# Varying a nanobody against a ribosomal subunit interface protein

Our target was the ribosomal subunit interface protein from Chitinophagaceae.

Target sequence: MNINIQSLDFTASTELNEFVNEKVSRLGRYLDNIISYDITLKLEKSATRENKIADIRLVIPGNDLLASAQADSFEKATAEAVEALERQIEKLKSKSAY

Starting nanobody, numbered sequentially rather than by an antibody scheme: QLQLQESGPGLVKPSETLSLTCTVSGGSSNLKVYAWGWIRQPPGKGLEWIGHIFGGRRTSYEPSLENRVTISVDTSKNQFSLKLSSVTAADTAVYYCARFLGRGDFDHRGQGTLVTVSS

Predicted structure:
């Protein structure tokens, strides 16, 4: 399992990195050909508290699946991006003959 | 509501650079979030994915176009752009900007703009 987490312009805590790793790894239950999980955590310059962004790229043979979310915590942004990827995986499987 | 609008010249001379801008407005329009990019439809043919930029940083391009294409973002104007160099008649198409969920898979696009490559 190849999970790559990058945090831009801040240092993510051990607990945050573990949360993100655990949350995105669950996608492997739904899709067994994931080559890598590329996650970028970043802060948006904003006056609002909803300034945490999680970008997730699932690398699969022949394509990537992409999701982003913005929330008031990195944990929530990650969870929302993962939910978006779950929906994309579901769509991908419904189009596949085999 | 997310809205995308293409702009740029509709006529480009062979060997020159095709240059288009997409202006993005409405909800979920942060160009540092999501994947933003371009597709085109040559006359009488299907849609062709050109490329996209993910998270405002990671570019991905169609391999056959990779050496001629650049996609970039201007966050101050909330615009992203396409530059396609050394055009020929084969590059004549309707060009659409779009928000992507994966290579060639989009959930929003603009109305499209015809670009003709002609002497």
């Amino acid at each position: 399992m190849n999970i790559n987490i990058q945090s831009l312009d801040f240092t993510a805590s051990t607990e945050l990195n573990e949360f993100v790793n655990e949350k995105v790894s669950r996608l492997g239950r739904y899709l067994d050909n994931i080559i890598s999980y590329d996650i970028t955590l970043k802060l948006e310059k904003s006056a609002t508290r909803e300034n945490k962004i999680a970008d997730i790229r699932l690398v699969i043979p022949g394509n990537d699946l992409l999701a982003s979310a913005q929330a008031d915590s990195f944990e929530k942004a990650t969870a929302e991006a993962v939910e978006a990827l779950e929906r994309q995986i579901e769509k991908l499987k419904s189009k596949s003959a085999y | 509501q997310l809205q995308l609008q293409e702009s740029g010249p509709g006529l480009v001379k062979p060997s020159e650079t095709l240059s288009l801008t997409c202006t993005v407005s409405g909800g979920s329009s942060n160009l540092k979030v999501y994947a933003w990019g371009w597709i085109r439809q040559p006359p009488g043919k299907g849609l062709e994915w050109i490329g996209h930029i993910f998270g405002g940083r990671r570019t991905s391009y169609e391999p056959s176009l990779e050496n001629r294409v650049t996609i970039s973002v201007d966050t101050s104007k909330n615009q992203f752009s396409l530059k396609l160099s050394s055009v020929t008649a084969a590059d004549t198409a309707v060009y659409y900007c779009a928000r992507f969920l994966g290579r060639g898979d989009f959930d929003h696009r603009g109305q499209g703009t015809l670009v003709t490559v002609s002497s």

All structures and binding effects here are computed estimates, which only experiments could confirm.

## 1. N30G+G102F

We began with N30 in the binder's CDR1, which grazed target E44 and Q70, and G102 in CDR3, which grazed target N63, D64 and L66. With N30G+G102F, the binder was predicted to engage far less readily, so the starting design remained the incumbent, our best so far. No reliable pose emerged. A phenyl ring may have crowded CDR3, or glycine may have loosened CDR1.

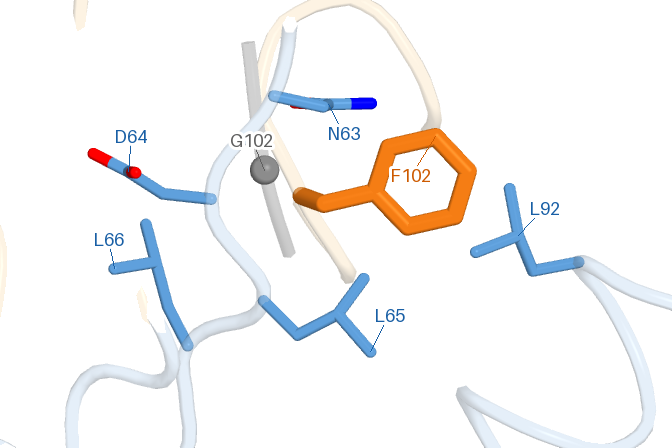
G102F beside target N63, D64, L65 and L66, with the old side chain gray, the new one orange and target residues blue. Each close-up shows one of several predicted models, with close polar atoms joined by dashes; the text follows the consensus of the predictions, so the two can differ.

## 2. Y34V+R58H

Binder Y34, in CDR1, lay against target S68 and shared a backbone hydrogen bond with it. Binder R58, in CDR2, rested on target R57 despite their like charges. Y34V+R58H seemed to hurt predicted binding, and the incumbent stayed. The variant could not be placed with confidence, but both shorter side chains plausibly gave up packing surface.

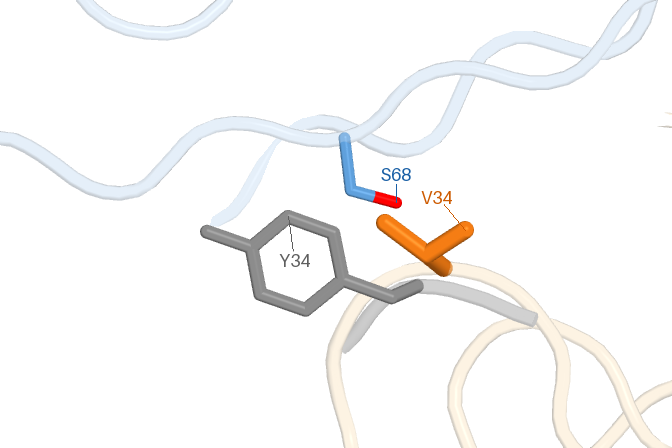
Y34V beside target S68.

## 3. V33I+L101I

In CDR1, V33 touched target I53, while in CDR3, L101 hydrogen-bonded to target L66, backbone to backbone. Once V33I+L101I was in place, the modelled binder held on about as before, and we kept the incumbent. The old contacts survived, with I33 also reaching target Q70 and I101 reaching target Q88. Apparently that extra packing brought little net benefit.

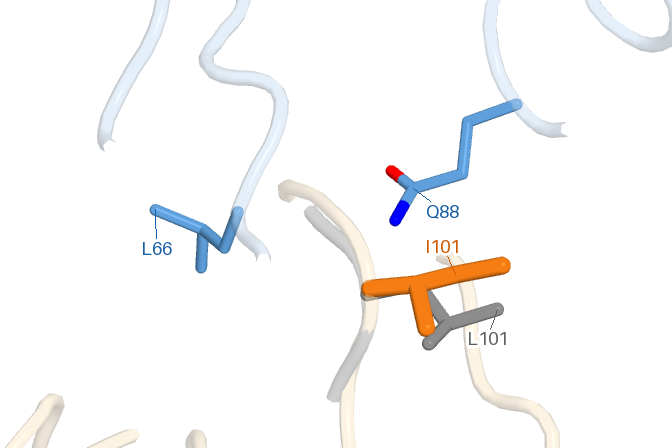
L101I beside target L66 and Q88.

## 4. G102N+D105Y

Both replacements fell in CDR3, where G102 skimmed the target and D105 formed a salt bridge with target K91. Given G102N+D105Y, the binder was expected to bind far worse, and neither was kept. There was no trustworthy pose to inspect. Tyrosine cannot supply the charge for that bridge, and asparagine may have needed more room than position 102 offered.

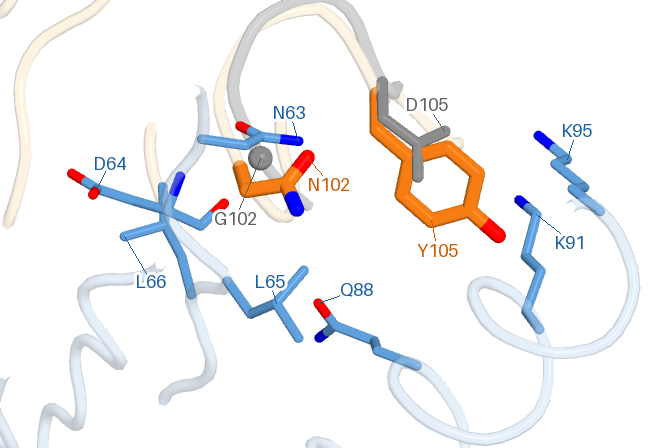
G102N+D105Y laid onto the incumbent's pose, near target N63, D64, L66 and K91.

## 5. N30K+K32R

Back in CDR1, N30 made only glancing contact with target E44 and Q70, and K32 had a backbone hydrogen bond to target K42. Carrying N30K+K32R, the binder was predicted to engage more readily, and it became the incumbent.

R32 kept the backbone bond and added a salt bridge to target E44, although it also approached the positive charge of target K42. Binder K30 remained peripheral, and L101 settled against target Q88. Arginine's longer reach toward the glutamate was a plausible reason, though the replacements were not tested separately.

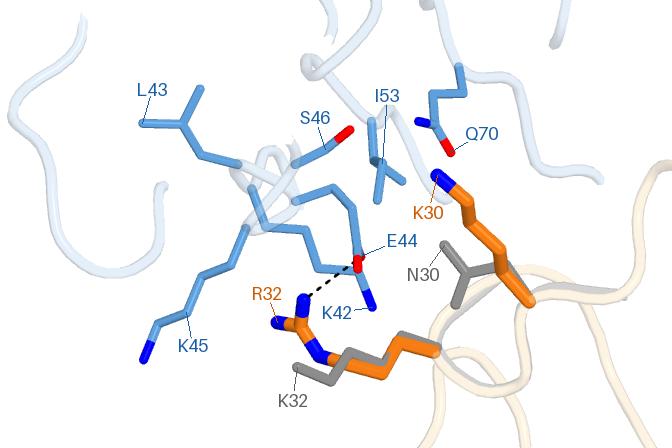
N30K+K32R near target K42, E44, I53 and Q70.

## 6. V33T+L101I

Binder V33 now lay against target I53 and S68, while L101 bonded to target L66 and touched Q88. V33T+L101I appeared to help computed binding, and both were carried forward.

T33 still packed against target I53, but also hydrogen-bonded to D55 and S68. Binder I101 kept leucine's contacts. Notice that threonine is shaped much like valine, with a hydroxyl in place of one methyl. That probably suited this partly polar patch, since L101I had brought no gain when paired with the nonpolar V33I, albeit in a different background.

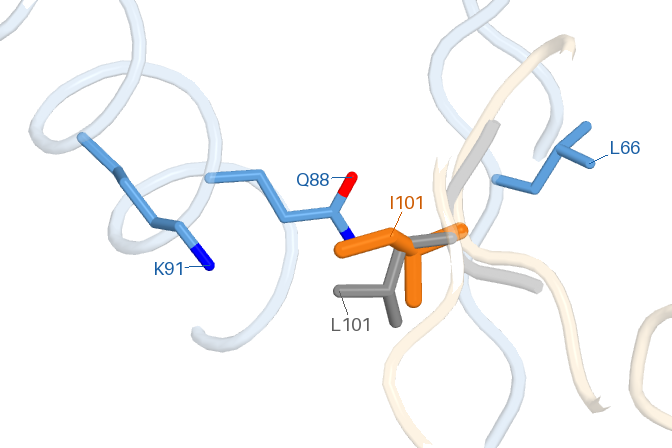
L101I beside target L66, Q88 and K91.

## 7. T33F+I101T

This step revisited T33, with its bonds to target D55 and S68, and I101, which leaned on target Q88. Once T33F+I101T was introduced, the predicted grip was far looser, and the incumbent stood. F33 touched target I53 but made no hydrogen bonds, and T101 kept its backbone bond but lost target Q88. The polar and nonpolar groups were probably better placed the other way round.

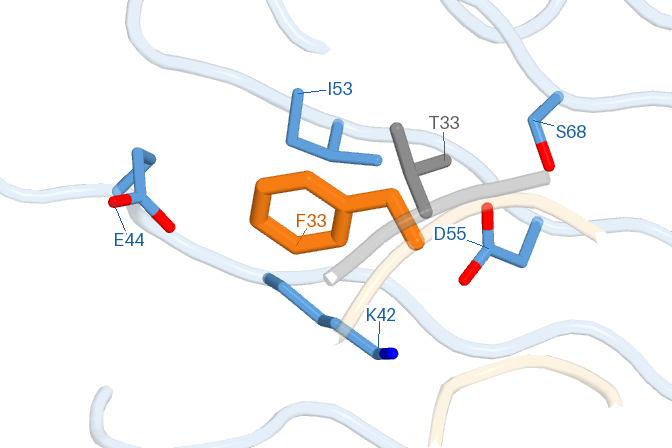
T33F among target K42, I53, D55 and S68.

## 8. H52V+R58E

In CDR2, H52 rested on target L66, and R58 lay against target R57. With H52V+R58E, the binder was expected to bind far worse, so the pair was dropped.

V52 made no lasting contact, and E58 only brushed target R57. Elsewhere, binder T33 lost its hydrogen bonds, and binder R103 lost a backbone bond to target N63. You might have expected opposite charges to pair, but no salt bridge formed. Lost packing at either position may have unsettled the other loops.

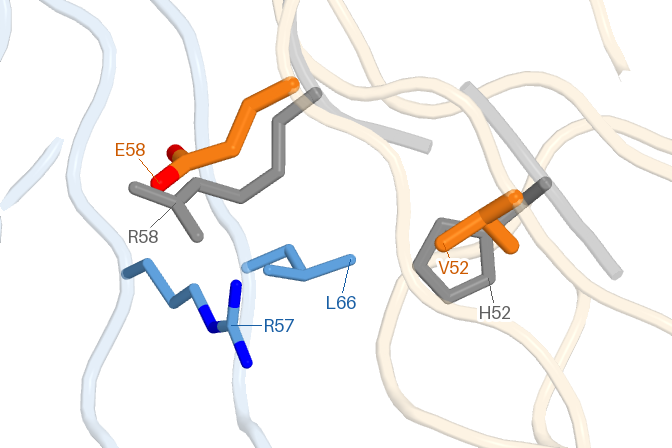
H52V+R58E beside target R57 and L66.

## 9. R32W+G102A

Binder R32 bonded to target K42 and paired with E44, while binder G102 hardly met the target. With R32W+G102A, the binder was predicted to engage about as readily as before, leaving the incumbent in place. W32 kept the backbone bond and lay across target K42 and E44, and A102 touched target L65. New packing may have offset the missing salt bridge.

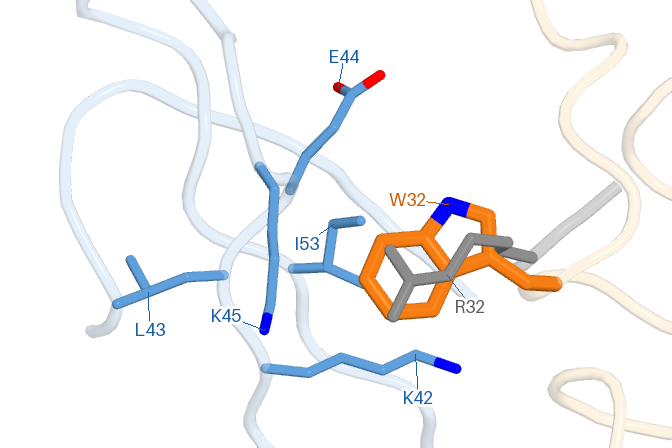
R32W near target K42, E44 and I53.

## 10. Y34L+R57Q

Binder Y34 sat against target S68. The binder's own R57, in CDR2, hydrogen-bonded to target Q6 and lay along L8. Y34L+R57Q seemed to hurt modelled binding badly, and we set it aside. No dependable pose was found. As in step 2, losing the aromatic ring at 34 was a suspect, but its partner could have contributed.

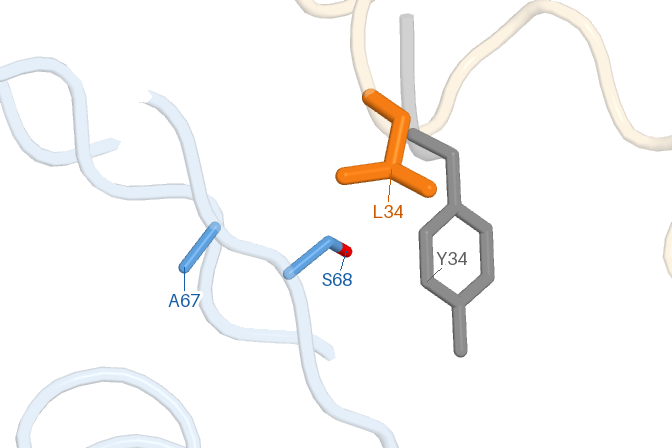
Y34L beside target A67 and S68.

## 11. K30N+R57M

In the incumbent, K30 hydrogen-bonded to target Q70, and binder R57 contacted target Q6 and L8. Once K30N+R57M was made, the binder was predicted to hold more tightly, and it took over as incumbent.

The restored N30 hydrogen-bonded to target E44 as well as Q70. M57 gave up target Q6 but stayed against L8. Methionine may have been a better neighbor for leucine than a charged arginine, and asparagine's amide may have fitted better in the altered CDR1. Either could explain the gain.

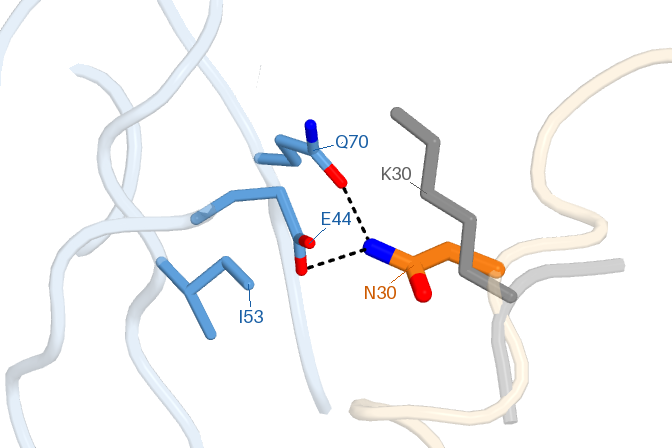
K30N near target E44, I53 and Q70.

## 12. N30D+I101V

Binder N30 bonded to target E44 and Q70, and I101 held target L66 and Q88. Given N30D+I101V, the binder was expected to bind far worse, and the incumbent remained.

Here the pose shifted. D30 formed a salt bridge with target K42 but sat near the like-charged D9, and V101 made only faint contact. Binder R32 traded target K42 and E44 for L8 and D9, while T33 met target K42 and lost D55. Repulsion from target E44, or valine's shorter reach, may have displaced the binder.

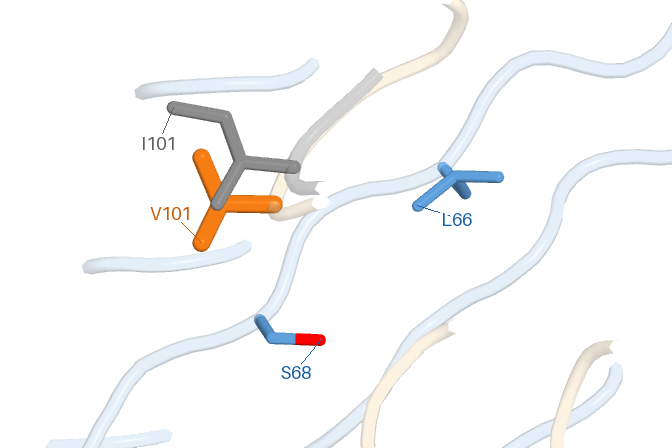
I101V near target L66 and S68, with the old binder laid onto the new pose.

## 13. F54W+R103K

F54, in CDR2, covered target D55, I56, R57 and L66, whereas R103, in CDR3, now only skirted target N63 and D64. F54W+R103K looked very damaging to predicted binding and was not kept. The variant had no convincing pose. Given how much F54 touched, a poor fit for the larger indole seemed the likelier cause.

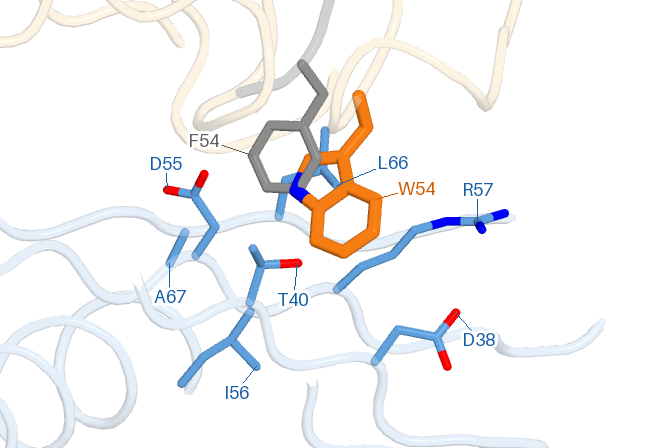
F54W among target D55, I56, R57 and L66.

## 14. R32K+I101M

Binder R32 paired with target E44, and I101 packed against target Q88. Once R32K+I101M was in place, the modelled binder held more loosely, so the incumbent stayed. Both positions kept their backbone bonds, but the salt bridge and the packing disappeared. Preserving charge and hydrophobicity was apparently not enough without the reach and shape of the earlier side chains.

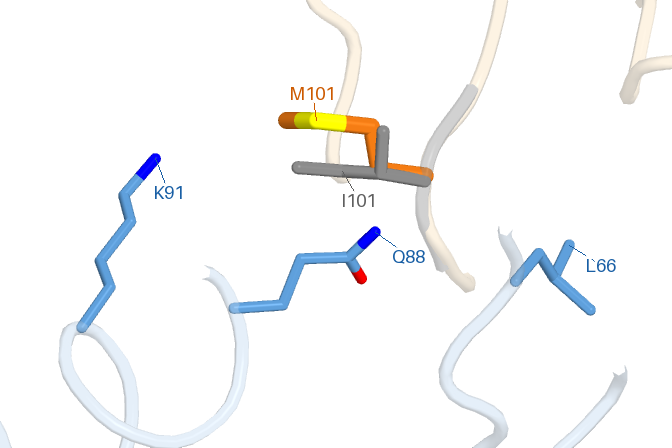
I101M beside target L66, Q88 and K91.

## 15. F54T+R58S

We returned to CDR2, where F54 spanned the target's strands and R58 lay against target R57. With F54T+R58S, the binder was predicted to engage far less readily, and the incumbent was unchanged. Its placement was too uncertain to read contacts from, but these small polar side chains probably could not cover the same surface.

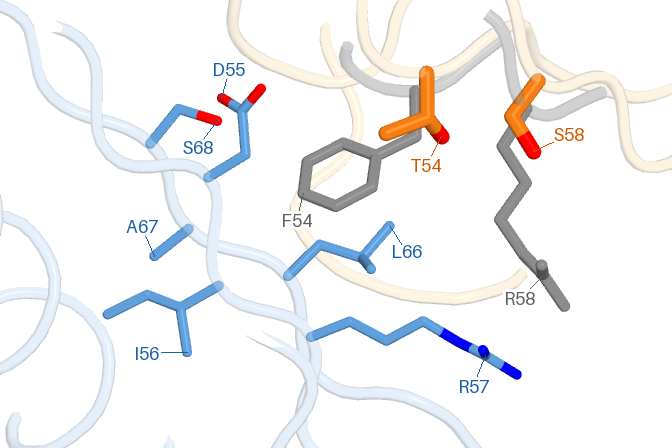
F54T+R58S laid onto the incumbent's pose, near target D55, I56, R57 and L66.

## 16. N30Y+Y34T

Within CDR1, N30 bonded to target E44 and Q70, and Y34 rested on target S68. N30Y+Y34T appeared to weaken computed binding severely, and neither was retained. No credible pose resulted. Every pair that removed Y34 had now fared poorly, which suggested that its ring mattered, though bulk at 30 may also have hurt.

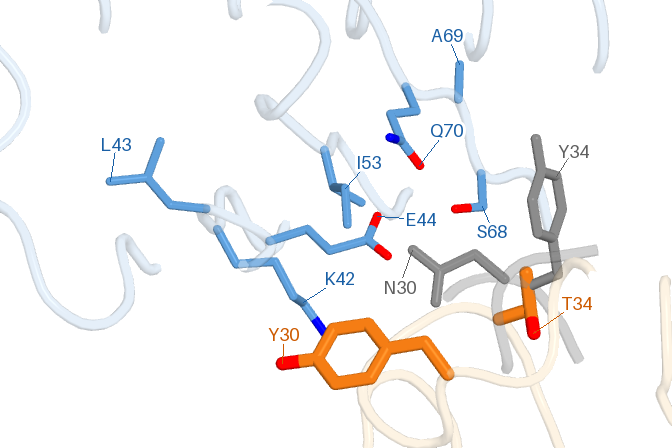
N30Y+Y34T near target E44, I53, S68 and Q70.

## What the predictions favored

The best design came from step 11. It carried K32R+V33T+R57M+L101I and was predicted to bind far better than the start.

Final sequence: QLQLQESGPGLVKPSETLSLTCTVSGGSSNLRTYAWGWIRQPPGKGLEWIGHIFGGMRTSYEPSLENRVTISVDTSKNQFSLKLSSVTAADTAVYYCARFIGRGDFDHRGQGTLVTVSS

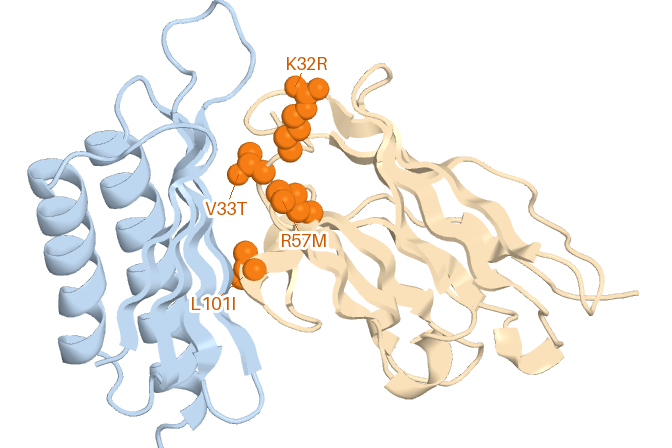
The final complex, with the target pale blue, the binder pale orange and side chains that differ from the start as orange spheres.

So what did this target want? Because replacements came in pairs, each position's preference remains an inference. In CDR1, the predictions favored well-placed polar groups: a neutral amide at 30 for target E44 and Q70, arginine at 32 for target E44, and threonine at 33 for target I53, D55 and S68.

They also favored packing across the target's strands: binder Y34 on target S68, H52 and F54 around target L66, M57 on target L8, R58 on target R57 despite the charge, and I101 on target Q88. Backbone hydrogen bonds tied binder R32 and G55 to target K42, Y34 to target S68, and I101 to target L66.

The changes to avoid, by these predictions, were removing the ring at 34, enlarging or shrinking F54, shortening 52 or 58, putting an acid at 30 or an aromatic at 33, using a smaller or unbranched residue at 101, and going beyond alanine at 102.